Researcher: The target is a DsrE family protein from Weissella soli, and the binder is a nanobody.
Target sequence: MDVIFHIDETIKWPTVLSNLKHMNEWYKQTGTTGTIELLINGEAVEQAMKASDVNFTEMIDRNIKIAVCQNSLDQRQIAKEDLKDAVSLVVPSGVVELAIKQQQGYSYIKP
Starting nanobody: DVQLVESGGGLVQPGGSLRLSCAASESSLSRYTIAWYRQGPGEQRELVAVISKKGETLYADSVKGRFTISRDNAKNMVYLLMSNLRPEDTAVYYCNRLYMRPWGQGTQVTVSS

In silico complex, binder last:
């Protein structure tokens, strides 16, 4: 089962992190396999920066793919080198990534 | 590059009220989601209240109904109105962009009879 989580508002980080944790626990408990991806766009890209206190360690430890929208970075003048090492990739457009993954059969979750 | 300064702390009796202020010198706060945090003696810093760019608010359960976060974009200020204060609210209070570094010096609130 492949899932893509979406965050675009900074205030949602606690909920999104909690939902990612519960989804990963369910995968482990049931033996479910597949990709868990988090797509970050909008203002939420600020917390993908090294300067942010948001803890990405659990996502790294659980092999969650972390994707950041390039357009959102450009709009905020955030350079790729300022992103946390945990960021797996930077995609040209967050909305296009969401569409591609849903077309590939990913379940879309926006908490 | 965004420096926020906390003020308005002090000594207050239990049941009293206090209003904290959060100011920026060189940046517009209206572009950011701003949070108040607090750190009591020997404790980890904890999130107290959040106000989004659109004015949406979130509160820790421990302060819900007693604290009110607000913003005044014309004055470039964010406020924390604390009512019905308890000794356990004693802490250094910090404001910042939600989940960002660095931290300011904070403002001390002491609730004691």
């Amino acid at each position: 089962m492949d899932v893509i989580f979406h965050i675009d508002e900074t205030i949602k980080w606690p909920t999104v992190l909690s939902n990612l944790k519960h989804m990963n626990e369910w995968y482990k408990q049931t033996g479910t396999t597949g990709t868990i991806e988090l797509l970050i766009n909008g203002e939420a890209v600020e917390q993908a920066m090294k300067a942010s206190d948001v803890n990405f360690t659990e996502m790294i430890d659980r092999n969650i793919k972390i994707a950041v929208c390039q357009n959102s970075l450009d709009q905020r003048q955030i350079a790729k080198e300022d992103l946390k090492d945990a960021v797996s990739l930077v995609v040209p457009s967050g909305v296009v990534e969401l569409a591609i993954k849903q077309q590939q059969g990913y379940s879309y979750i926006k908490p | 590059d965004v420096q926020l300064v906390e003020s308005g702390g002090g000594l207050v009796q239990p049941g009293g009220s206090l209003r904290l202020s959060c100011a920026a010198s060189e940046s517009s706060l209206s572009r950011y989601t701003i949070a108040w945090y607090r750190q009591g003696p020997g404790e980890q810093r904890e999130l107290v209240a959040v106000i989004s760019k659109k004015g949406e608010t979130l509160y820790a359960d421990s302060v819900k109904g007693r604290f009110t976060i607000s913003r005044d974009n014309a004055k470039n200020m964010v406020y924390l109105l604390m009512s019905n204060l308890r000794p356990e609210d004693t802490a250094v209070y910090y404001c910042n962009r939600l989940y960002m570094r660095p931290w300011g010096q904070g403002t001390q609130v002491t609730v004691s009879s």

Modeller: Every structure and every effect on binding discussed here comes from a prediction model, not from a laboratory measurement.

Researcher: The first candidate carries Tyr99Gln, in the nanobody's CDR3 loop. How does it compare with the start?

Modeller: It is inferior by the score, so the start remains the best design so far. Numbering runs sequentially along each chain. The binder's Tyr99 packs against the target's Trp13, Pro14, Gln47 and Val54, while its backbone hydrogen-bonds to Ser52 and Asp53. Gln99 keeps those backbone bonds and adds a side-chain bond to the backbone of Asp53, but it packs only on Asp53 and Val54. The likely reason is that a polar chain poorly replaces an aromatic ring beside Trp13 and Pro14.

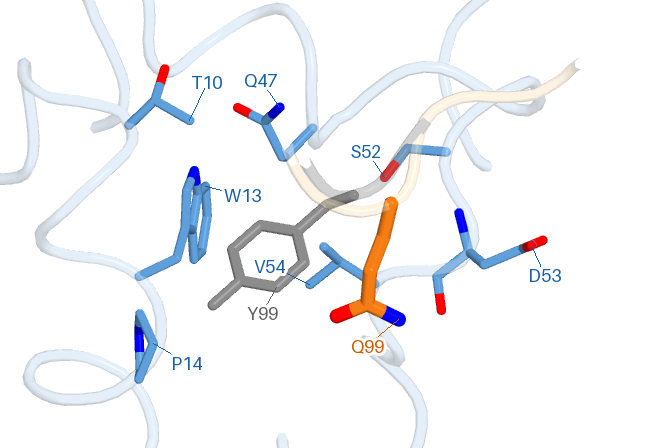
Close-up of Tyr99Gln, with the old side chain in gray, the new one in orange and target residues including Trp13, Pro14, Gln47 and Val54 in blue. Throughout, dashed lines are the polar contacts of just the one model drawn; the text goes by what most predictions agree on, which may be fewer bonds.

Researcher: Next is Lys53Ser, in CDR2. What does that swap do?

Modeller: Predicted binding is improved, and Ser53 is carried forward in the best design so far. Lys53 forms a salt bridge with the target's Glu43 but also sits near Arg76, another positive charge. Ser53 has only slight contact with Glu43. Around it, the binder's Thr33 now hydrogen-bonds to Glu43, and Tyr32 and Met100 pack on Glu46. Relief from the repulsion at Arg76 may outweigh the lost salt bridge, though that is an inference.

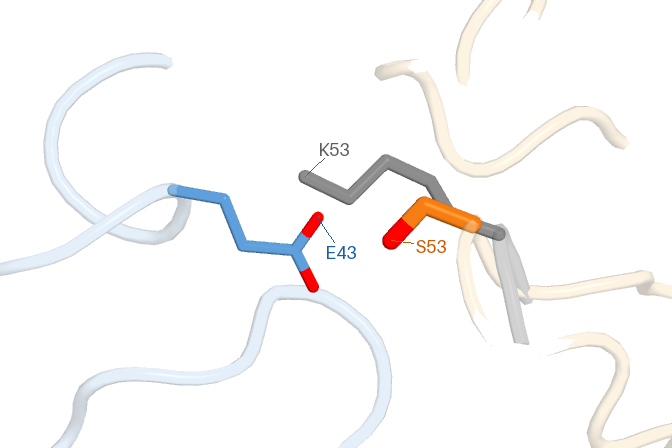
Close-up of Lys53Ser beside the target's Glu43.

Researcher: What about Thr33Ser, in CDR1?

Modeller: Predicted binding is essentially unchanged, so the best design so far keeps Thr33. Either side chain hydrogen-bonds to the target's Glu43. Both carry a hydroxyl, which probably explains why they are interchangeable here.

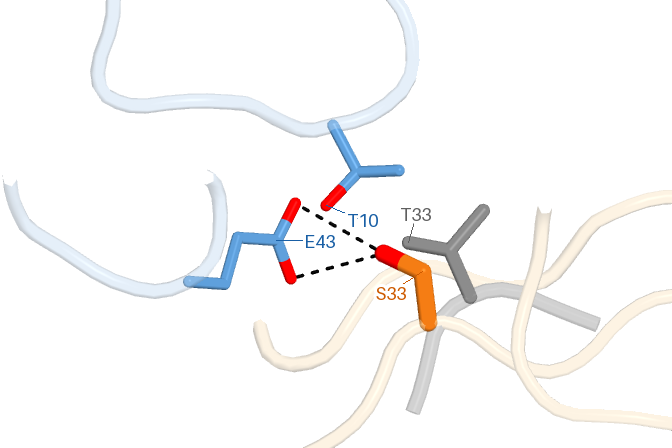
Close-up of Thr33Ser, with the target's Thr10 and Glu43.

Researcher: Back at position 99, how does Tyr99Ser fare?

Modeller: It is far inferior by the score, and Tyr99 stays. In the best design so far that tyrosine packs on the target's Thr10, Trp13, Pro14, Gln47 and Val54. With Ser99, the model no longer settles on a convincing way for the two proteins to dock, so there are no new contacts to read. Serine is small and polar, and presumably cannot fill the space the ring occupied.

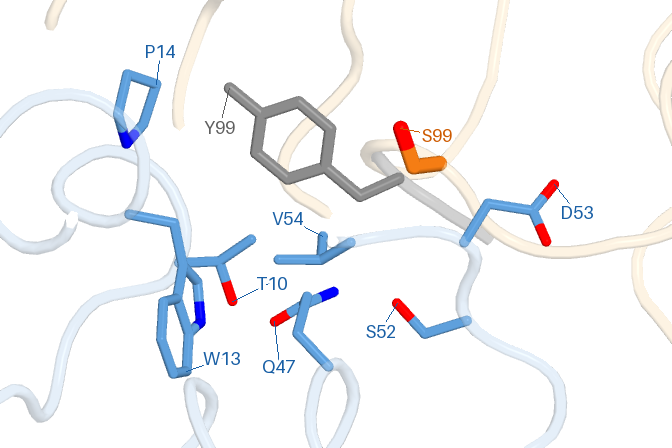
Close-up of Tyr99Ser, with target residues including Thr10, Trp13, Pro14 and Gln47.

Researcher: The neighbouring residue is the subject now: Leu98Ile, also in CDR3.

Modeller: Predicted binding is reduced, and Leu98 is retained. The listed contacts hardly explain it: leucine and isoleucine both pack on the target's Thr10, and the backbone at 98 hydrogen-bonds to Gln47 either way. The binder's Thr33 even gains a hydrogen bond to Thr10. The two side chains are equally greasy but differently shaped, so fit may matter, but the contacts don't show it.

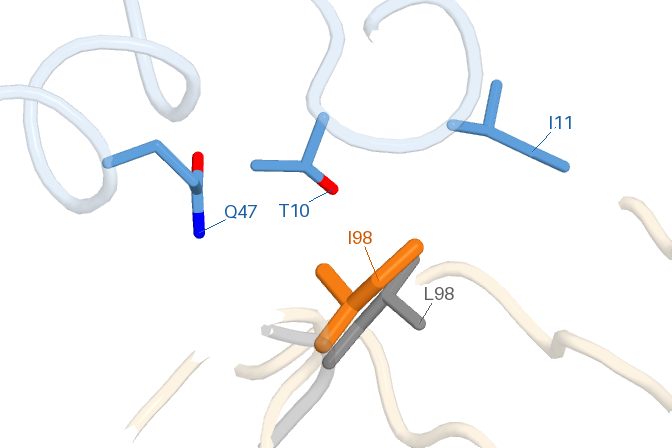
Close-up of Leu98Ile, with the target's Thr10, Ile11 and Gln47.

Researcher: This candidate makes two swaps in CDR3 together, Arg97Ser and Tyr99Trp. What is the result?

Modeller: The pair is inferior by the score, and neither swap is kept. Arg97 has little contact with the target's Glu46, whereas Ser97 hydrogen-bonds to it. Trp99 preserves all of the tyrosine's packing and backbone bonds, and its side chain adds a bond to the backbone of Thr10. Elsewhere, the binder's Val50 loses its packing on Ile11. Tryptophan's extra bulk might be a strain, but with two changes at once the blame can't be assigned.

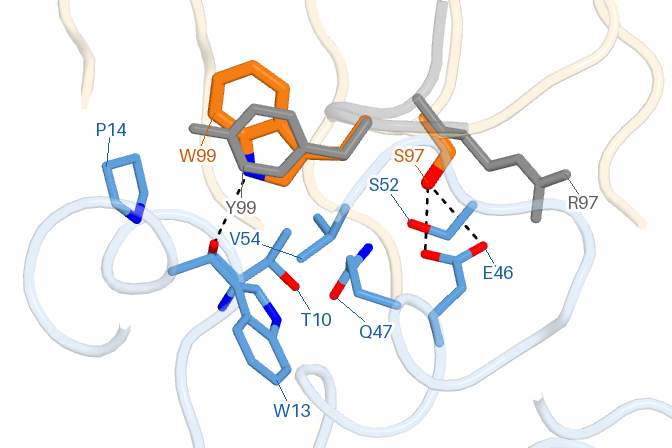
Close-up of Tyr99Trp and Arg97Ser, with target residues including Thr10, Trp13, Pro14 and Glu46.

Researcher: How does Thr33Arg compare with the best design so far?

Modeller: It does worse, with predicted binding reduced, so Thr33 remains. On paper the arginine looks well placed: it trades one hydrogen bond to Glu43 for salt bridges with the target's Glu9 and Glu43, plus packing on Ile11. The contacts therefore don't account for the result. One possibility is that so long a side chain crowds a spot where threonine and serine fit equally well.

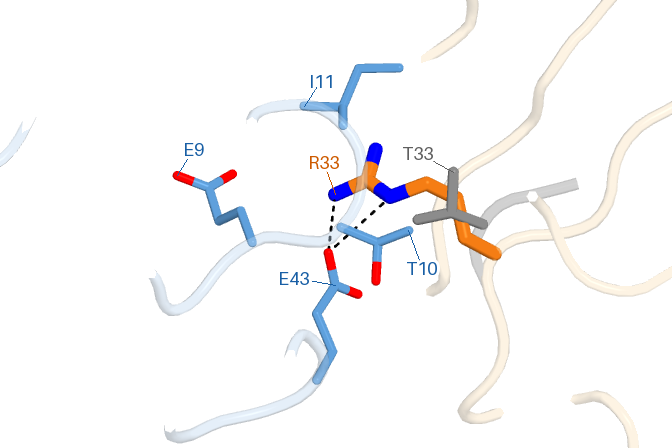
Close-up of Thr33Arg, with the target's Glu9, Thr10, Ile11 and Glu43.

Researcher: Another pair follows, Leu58Gln in CDR2 with Leu98Ile in CDR3.

Modeller: This candidate is inferior by the score, and both leucines stay. Gln58 still packs on the target's Ile11, as Leu58 does, and Ile98 keeps the contacts of Leu98. The one new feature is the binder's Arg31 lying close to Arg76, like charge near like charge. Leu98Ile alone also reduces predicted binding, so it may account for much of this result; what Leu58Gln contributes can't be separated out.

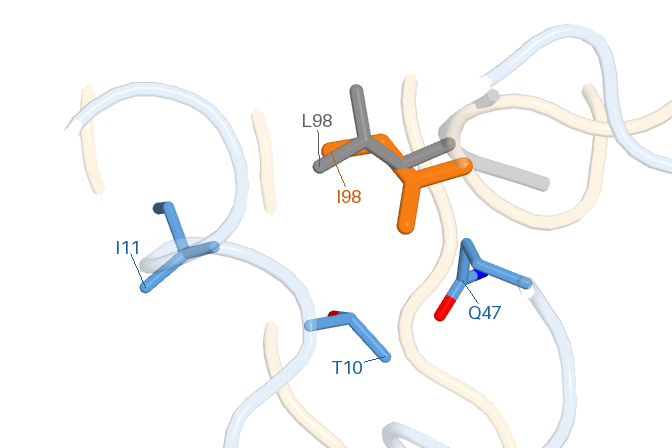
Close-up of Leu98Ile from the paired candidate, with the target's Thr10, Ile11 and Gln47.

Researcher: What happens with Arg31Ser, in CDR1?

Modeller: Very little: predicted binding is unchanged, and Arg31 stays. That arginine has only marginal contact with the target's Glu43, Gln75 and Arg76, and Ser31 has only marginal contact with Glu43. A side chain that contributes so little can probably be shortened at little cost.

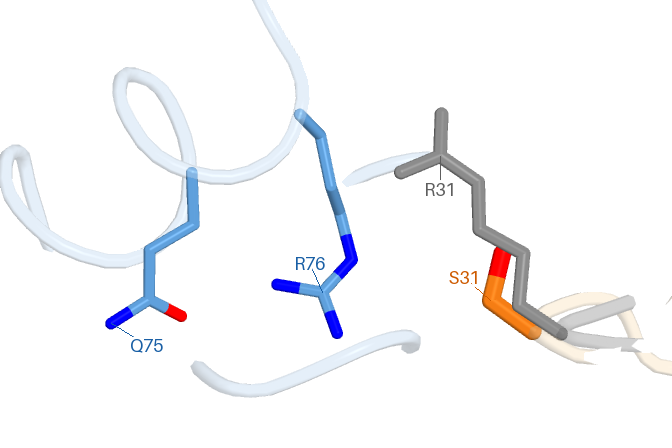
Close-up of Arg31Ser, with the target's Gln75 and Arg76.

Researcher: Position 99 again, this time Tyr99Leu.

Modeller: Predicted binding is greatly reduced, and Tyr99 is kept. Once more the model finds no docking arrangement it trusts, so the tyrosine's packing and backbone bonds have no counterpart to compare. Leucine is greasy but not aromatic, which suggests that hydrophobicity alone is not enough beside Trp13 and Pro14.

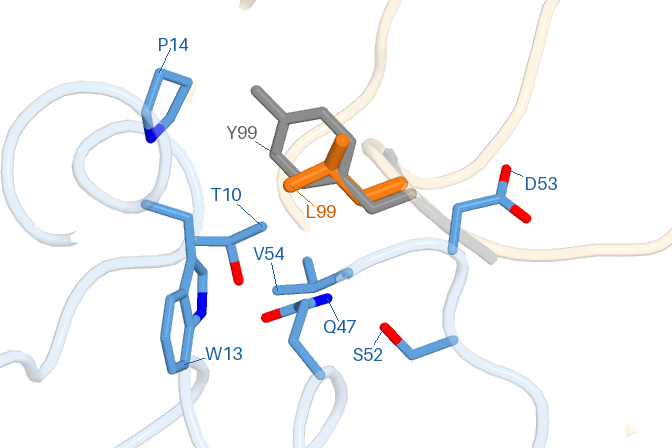
Close-up of Tyr99Leu, with target residues including Trp13, Pro14, Gln47 and Val54.

Researcher: How does Arg97His do, in CDR3?

Modeller: It is superior by the score, and His97 joins Ser53 in the best design so far. Where Arg97 only grazes the target's Glu46, His97 both hydrogen-bonds to it and packs on it. Nearby, the binder's Tyr32 now also packs on Arg76, the backbone of Thr33 bonds to Glu43, and Met100 packs on Gln47. Histidine's ring can offer polar contact and a flat surface together, a plausible reason for the gain.

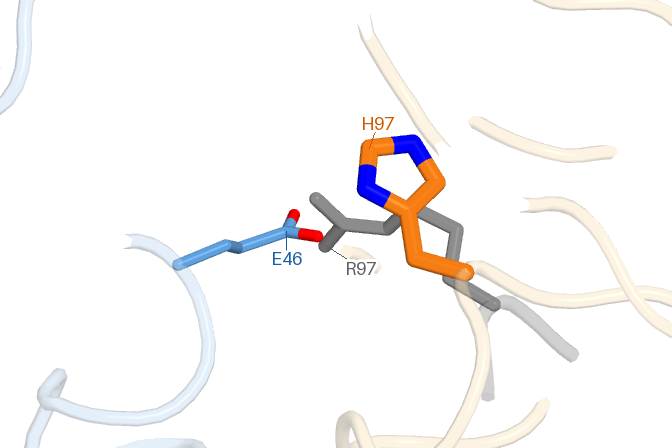
Close-up of Arg97His beside the target's Glu46.

Researcher: Then Leu98Ala, on that new background?

Modeller: It is far inferior by the score, and Leu98 stays. The leucine packs on the target's Thr10; with Ala98, the model offers no docked arrangement worth relying on. Alanine is also hydrophobic but much smaller, so the missing bulk is the probable cause.

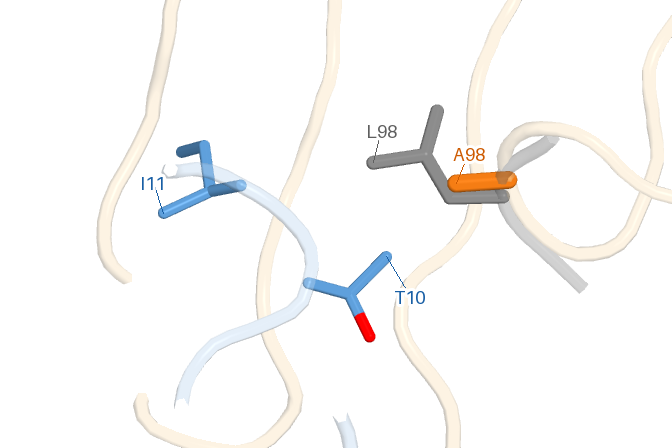
Close-up of Leu98Ala, with the target's Thr10 and Ile11.

Researcher: In CDR1, what does Tyr32Asp do?

Modeller: Predicted binding is greatly reduced, and Tyr32 is retained. The tyrosine packs on the target's Glu46 and Arg76. Asp32 instead places a negative charge near the negative Glu46, and the binder's Ser53 and His97 lose their contacts with Glu43 and Glu46 respectively. Charge repulsion, along with the lost ring, is the likely reason.

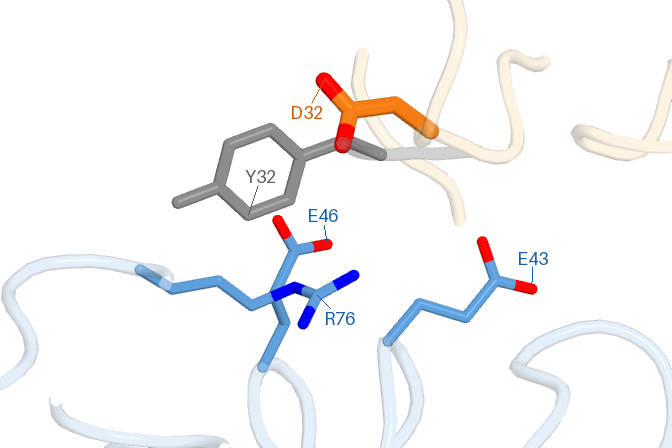
Close-up of Tyr32Asp, with the target's Glu43, Glu46 and Arg76.

Researcher: And Tyr99Glu?

Modeller: This too is far inferior by the score, so Tyr99 remains. In the best design so far the tyrosine packs on the target's Thr10, Pro14, Gln47 and Val54. Glu99 leaves the model without a dependable docking solution. A charged, non-aromatic side chain is presumably a poor match for that largely uncharged surface.

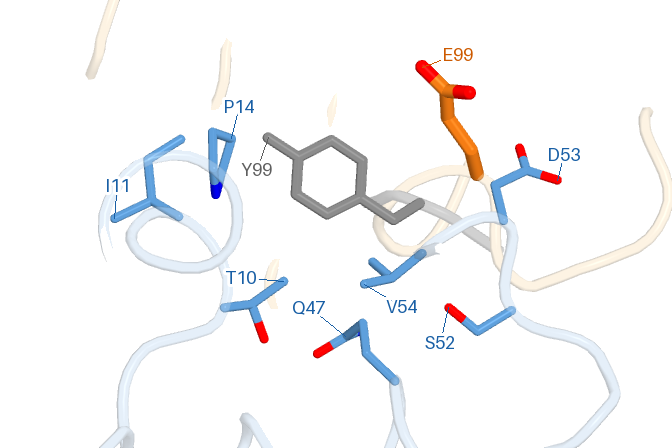
Close-up of Tyr99Glu laid onto the earlier design's pose, with target residues including Thr10, Pro14, Gln47 and Val54.

Researcher: What about Glu56Leu, in CDR2?

Modeller: Predicted binding is unchanged, and Glu56 stays. That glutamate lies near the target's Glu9, a like charge, while Leu56 has only faint contact with the same residue. Removing the repulsion brings no visible benefit, perhaps because this position sits too loosely against the target to matter much.

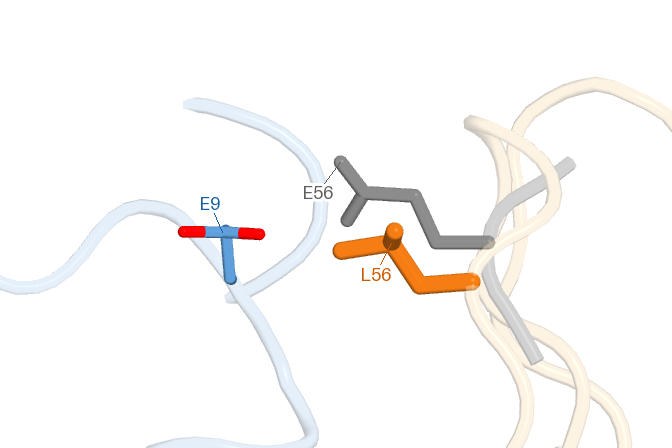
Close-up of Glu56Leu beside the target's Glu9.

Researcher: Returning to position 32, how does Tyr32Phe compare?

Modeller: It is superior by the score, and Phe32 enters the best design so far. Phenylalanine packs on the target's Glu46 and Arg76 just as tyrosine does. The backbones of the binder's Arg31 and Ser53 gain hydrogen bonds to Arg76 and Glu43. The ring seems to be what counts here, with the tyrosine's hydroxyl dispensable.

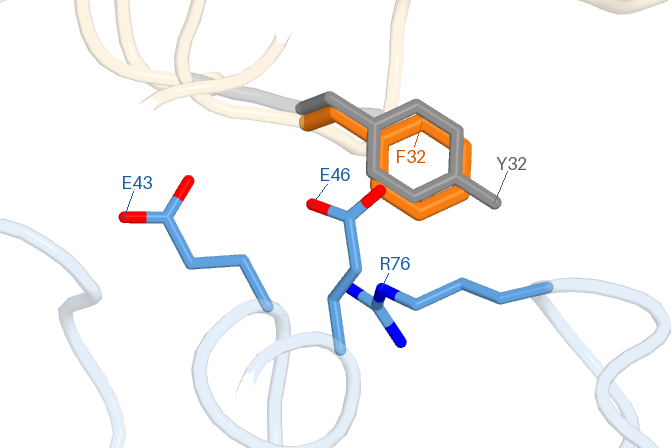
Close-up of Tyr32Phe, with the target's Glu43, Glu46 and Arg76.

Researcher: Here two swaps come together, Thr33Ser in CDR1 and Tyr99Phe in CDR3.

Modeller: Predicted binding is improved, and both are carried forward. Ser33 keeps the side-chain bond to the target's Glu43 and adds a backbone bond to it, while giving up threonine's packing on Thr10. Phe99 packs on Thr10, Trp13, Pro14, Gln47 and Val54, picking up Trp13 but losing the backbone bond to Ser52. Thr33Ser alone made no difference on an earlier background, which hints that Tyr99Phe matters more, but this pairing doesn't prove it.

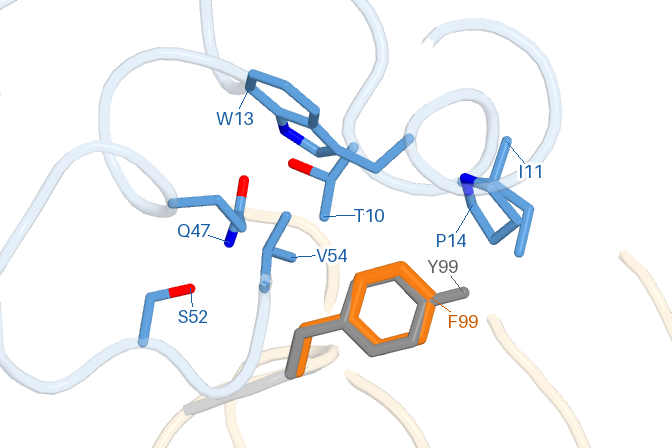
Close-up of Tyr99Phe, with target residues including Thr10, Trp13, Pro14 and Val54.

Researcher: Another CDR1 pair: Arg31Val with Phe32Arg.

Modeller: The pair is far inferior by the score, and neither swap is kept. By this stage Arg31 bonds to the backbones of the target's Gln75 and Arg76 and packs on both; Val31 has no lasting contact. Arg32 gains a salt bridge with Glu46 but gives up the ring's packing on Glu46 and Arg76, and His97 loses its hold on Glu46. Placing a positive charge near Arg76 may hurt, though the two swaps can't be told apart.

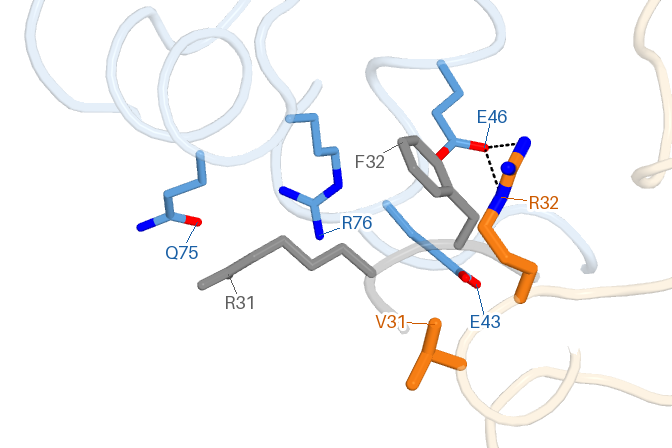
Close-up of Phe32Arg and Arg31Val, with the target's Glu43, Glu46, Gln75 and Arg76.

Researcher: And Ser53Thr, in CDR2?

Modeller: It is inferior by the score, so Ser53 stays. Ser53 hydrogen-bonds to the target's Glu43 through both backbone and side chain. Thr53 keeps the side-chain bond and packs on Glu43, but the backbone bond is gone. The extra methyl group may be slightly too large for this spot.

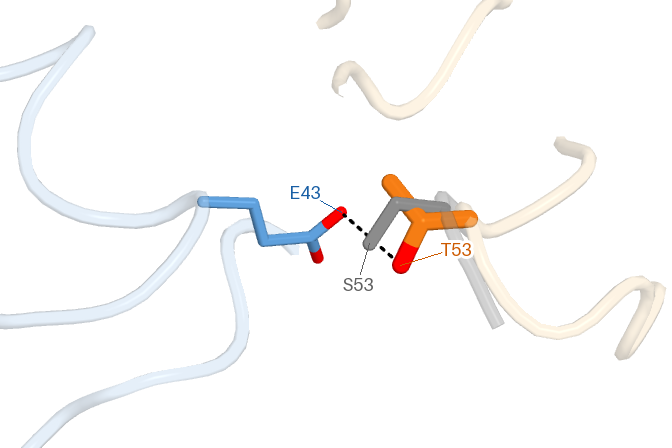
Close-up of Ser53Thr beside the target's Glu43.

Researcher: Which design stands at the end?

Modeller: The one carrying Tyr32Phe, Thr33Ser, Lys53Ser, Arg97His and Tyr99Phe. Its predicted binding is greatly improved over the start, and the model is confident of its interface, though whether it binds in reality is unknown.
Final nanobody: DVQLVESGGGLVQPGGSLRLSCAASESSLSRFSIAWYRQGPGEQRELVAVISSKGETLYADSVKGRFTISRDNAKNMVYLLMSNLRPEDTAVYYCNHLFMRPWGQGTQVTVSS

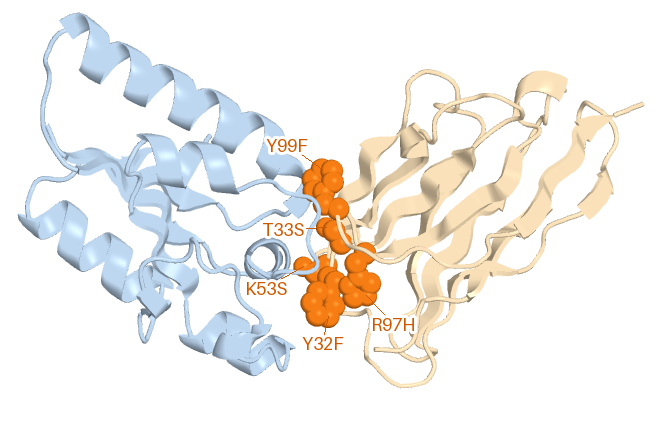
The whole final complex, with the target in pale blue, the binder in pale orange and the side chains that differ from the start as orange spheres.

Researcher: So what does this target want from a binder?

Modeller: The predictions favor a CDR3 anchored by two hydrophobic residues. Position 99 wants an aromatic ring against Thr10, Trp13, Pro14, Gln47 and Val54. Tyrosine serves and phenylalanine looks better, though it was tried only alongside Thr33Ser; glutamine, serine, leucine and glutamate all do worse, and tryptophan is unresolved because it came with Arg97Ser. Position 98 wants leucine: isoleucine costs something, alanine a great deal.

Around Glu43 and Glu46, the predictions favor modest polar groups and rings over long charged chains. Position 53 prefers serine to lysine or threonine. Position 33 accepts serine or threonine but not arginine, even though arginine forms salt bridges there. Position 97 favors histidine over arginine, and position 32 favors phenylalanine, then tyrosine. Aspartate at 32 is best avoided, and arginine there looks poor too, though it was tried only with Arg31Val.

Positions 31 and 56 tolerate single swaps, but Arg31 was tested alone before it gained its later contacts, so its freedom may have shrunk. Met100 and Arg101 also touch the target throughout, yet were never varied, so their preferences remain open. The broader lesson is that an added salt bridge or hydrogen bond does not guarantee better predicted binding; a side chain's size and shape have to suit the site as well.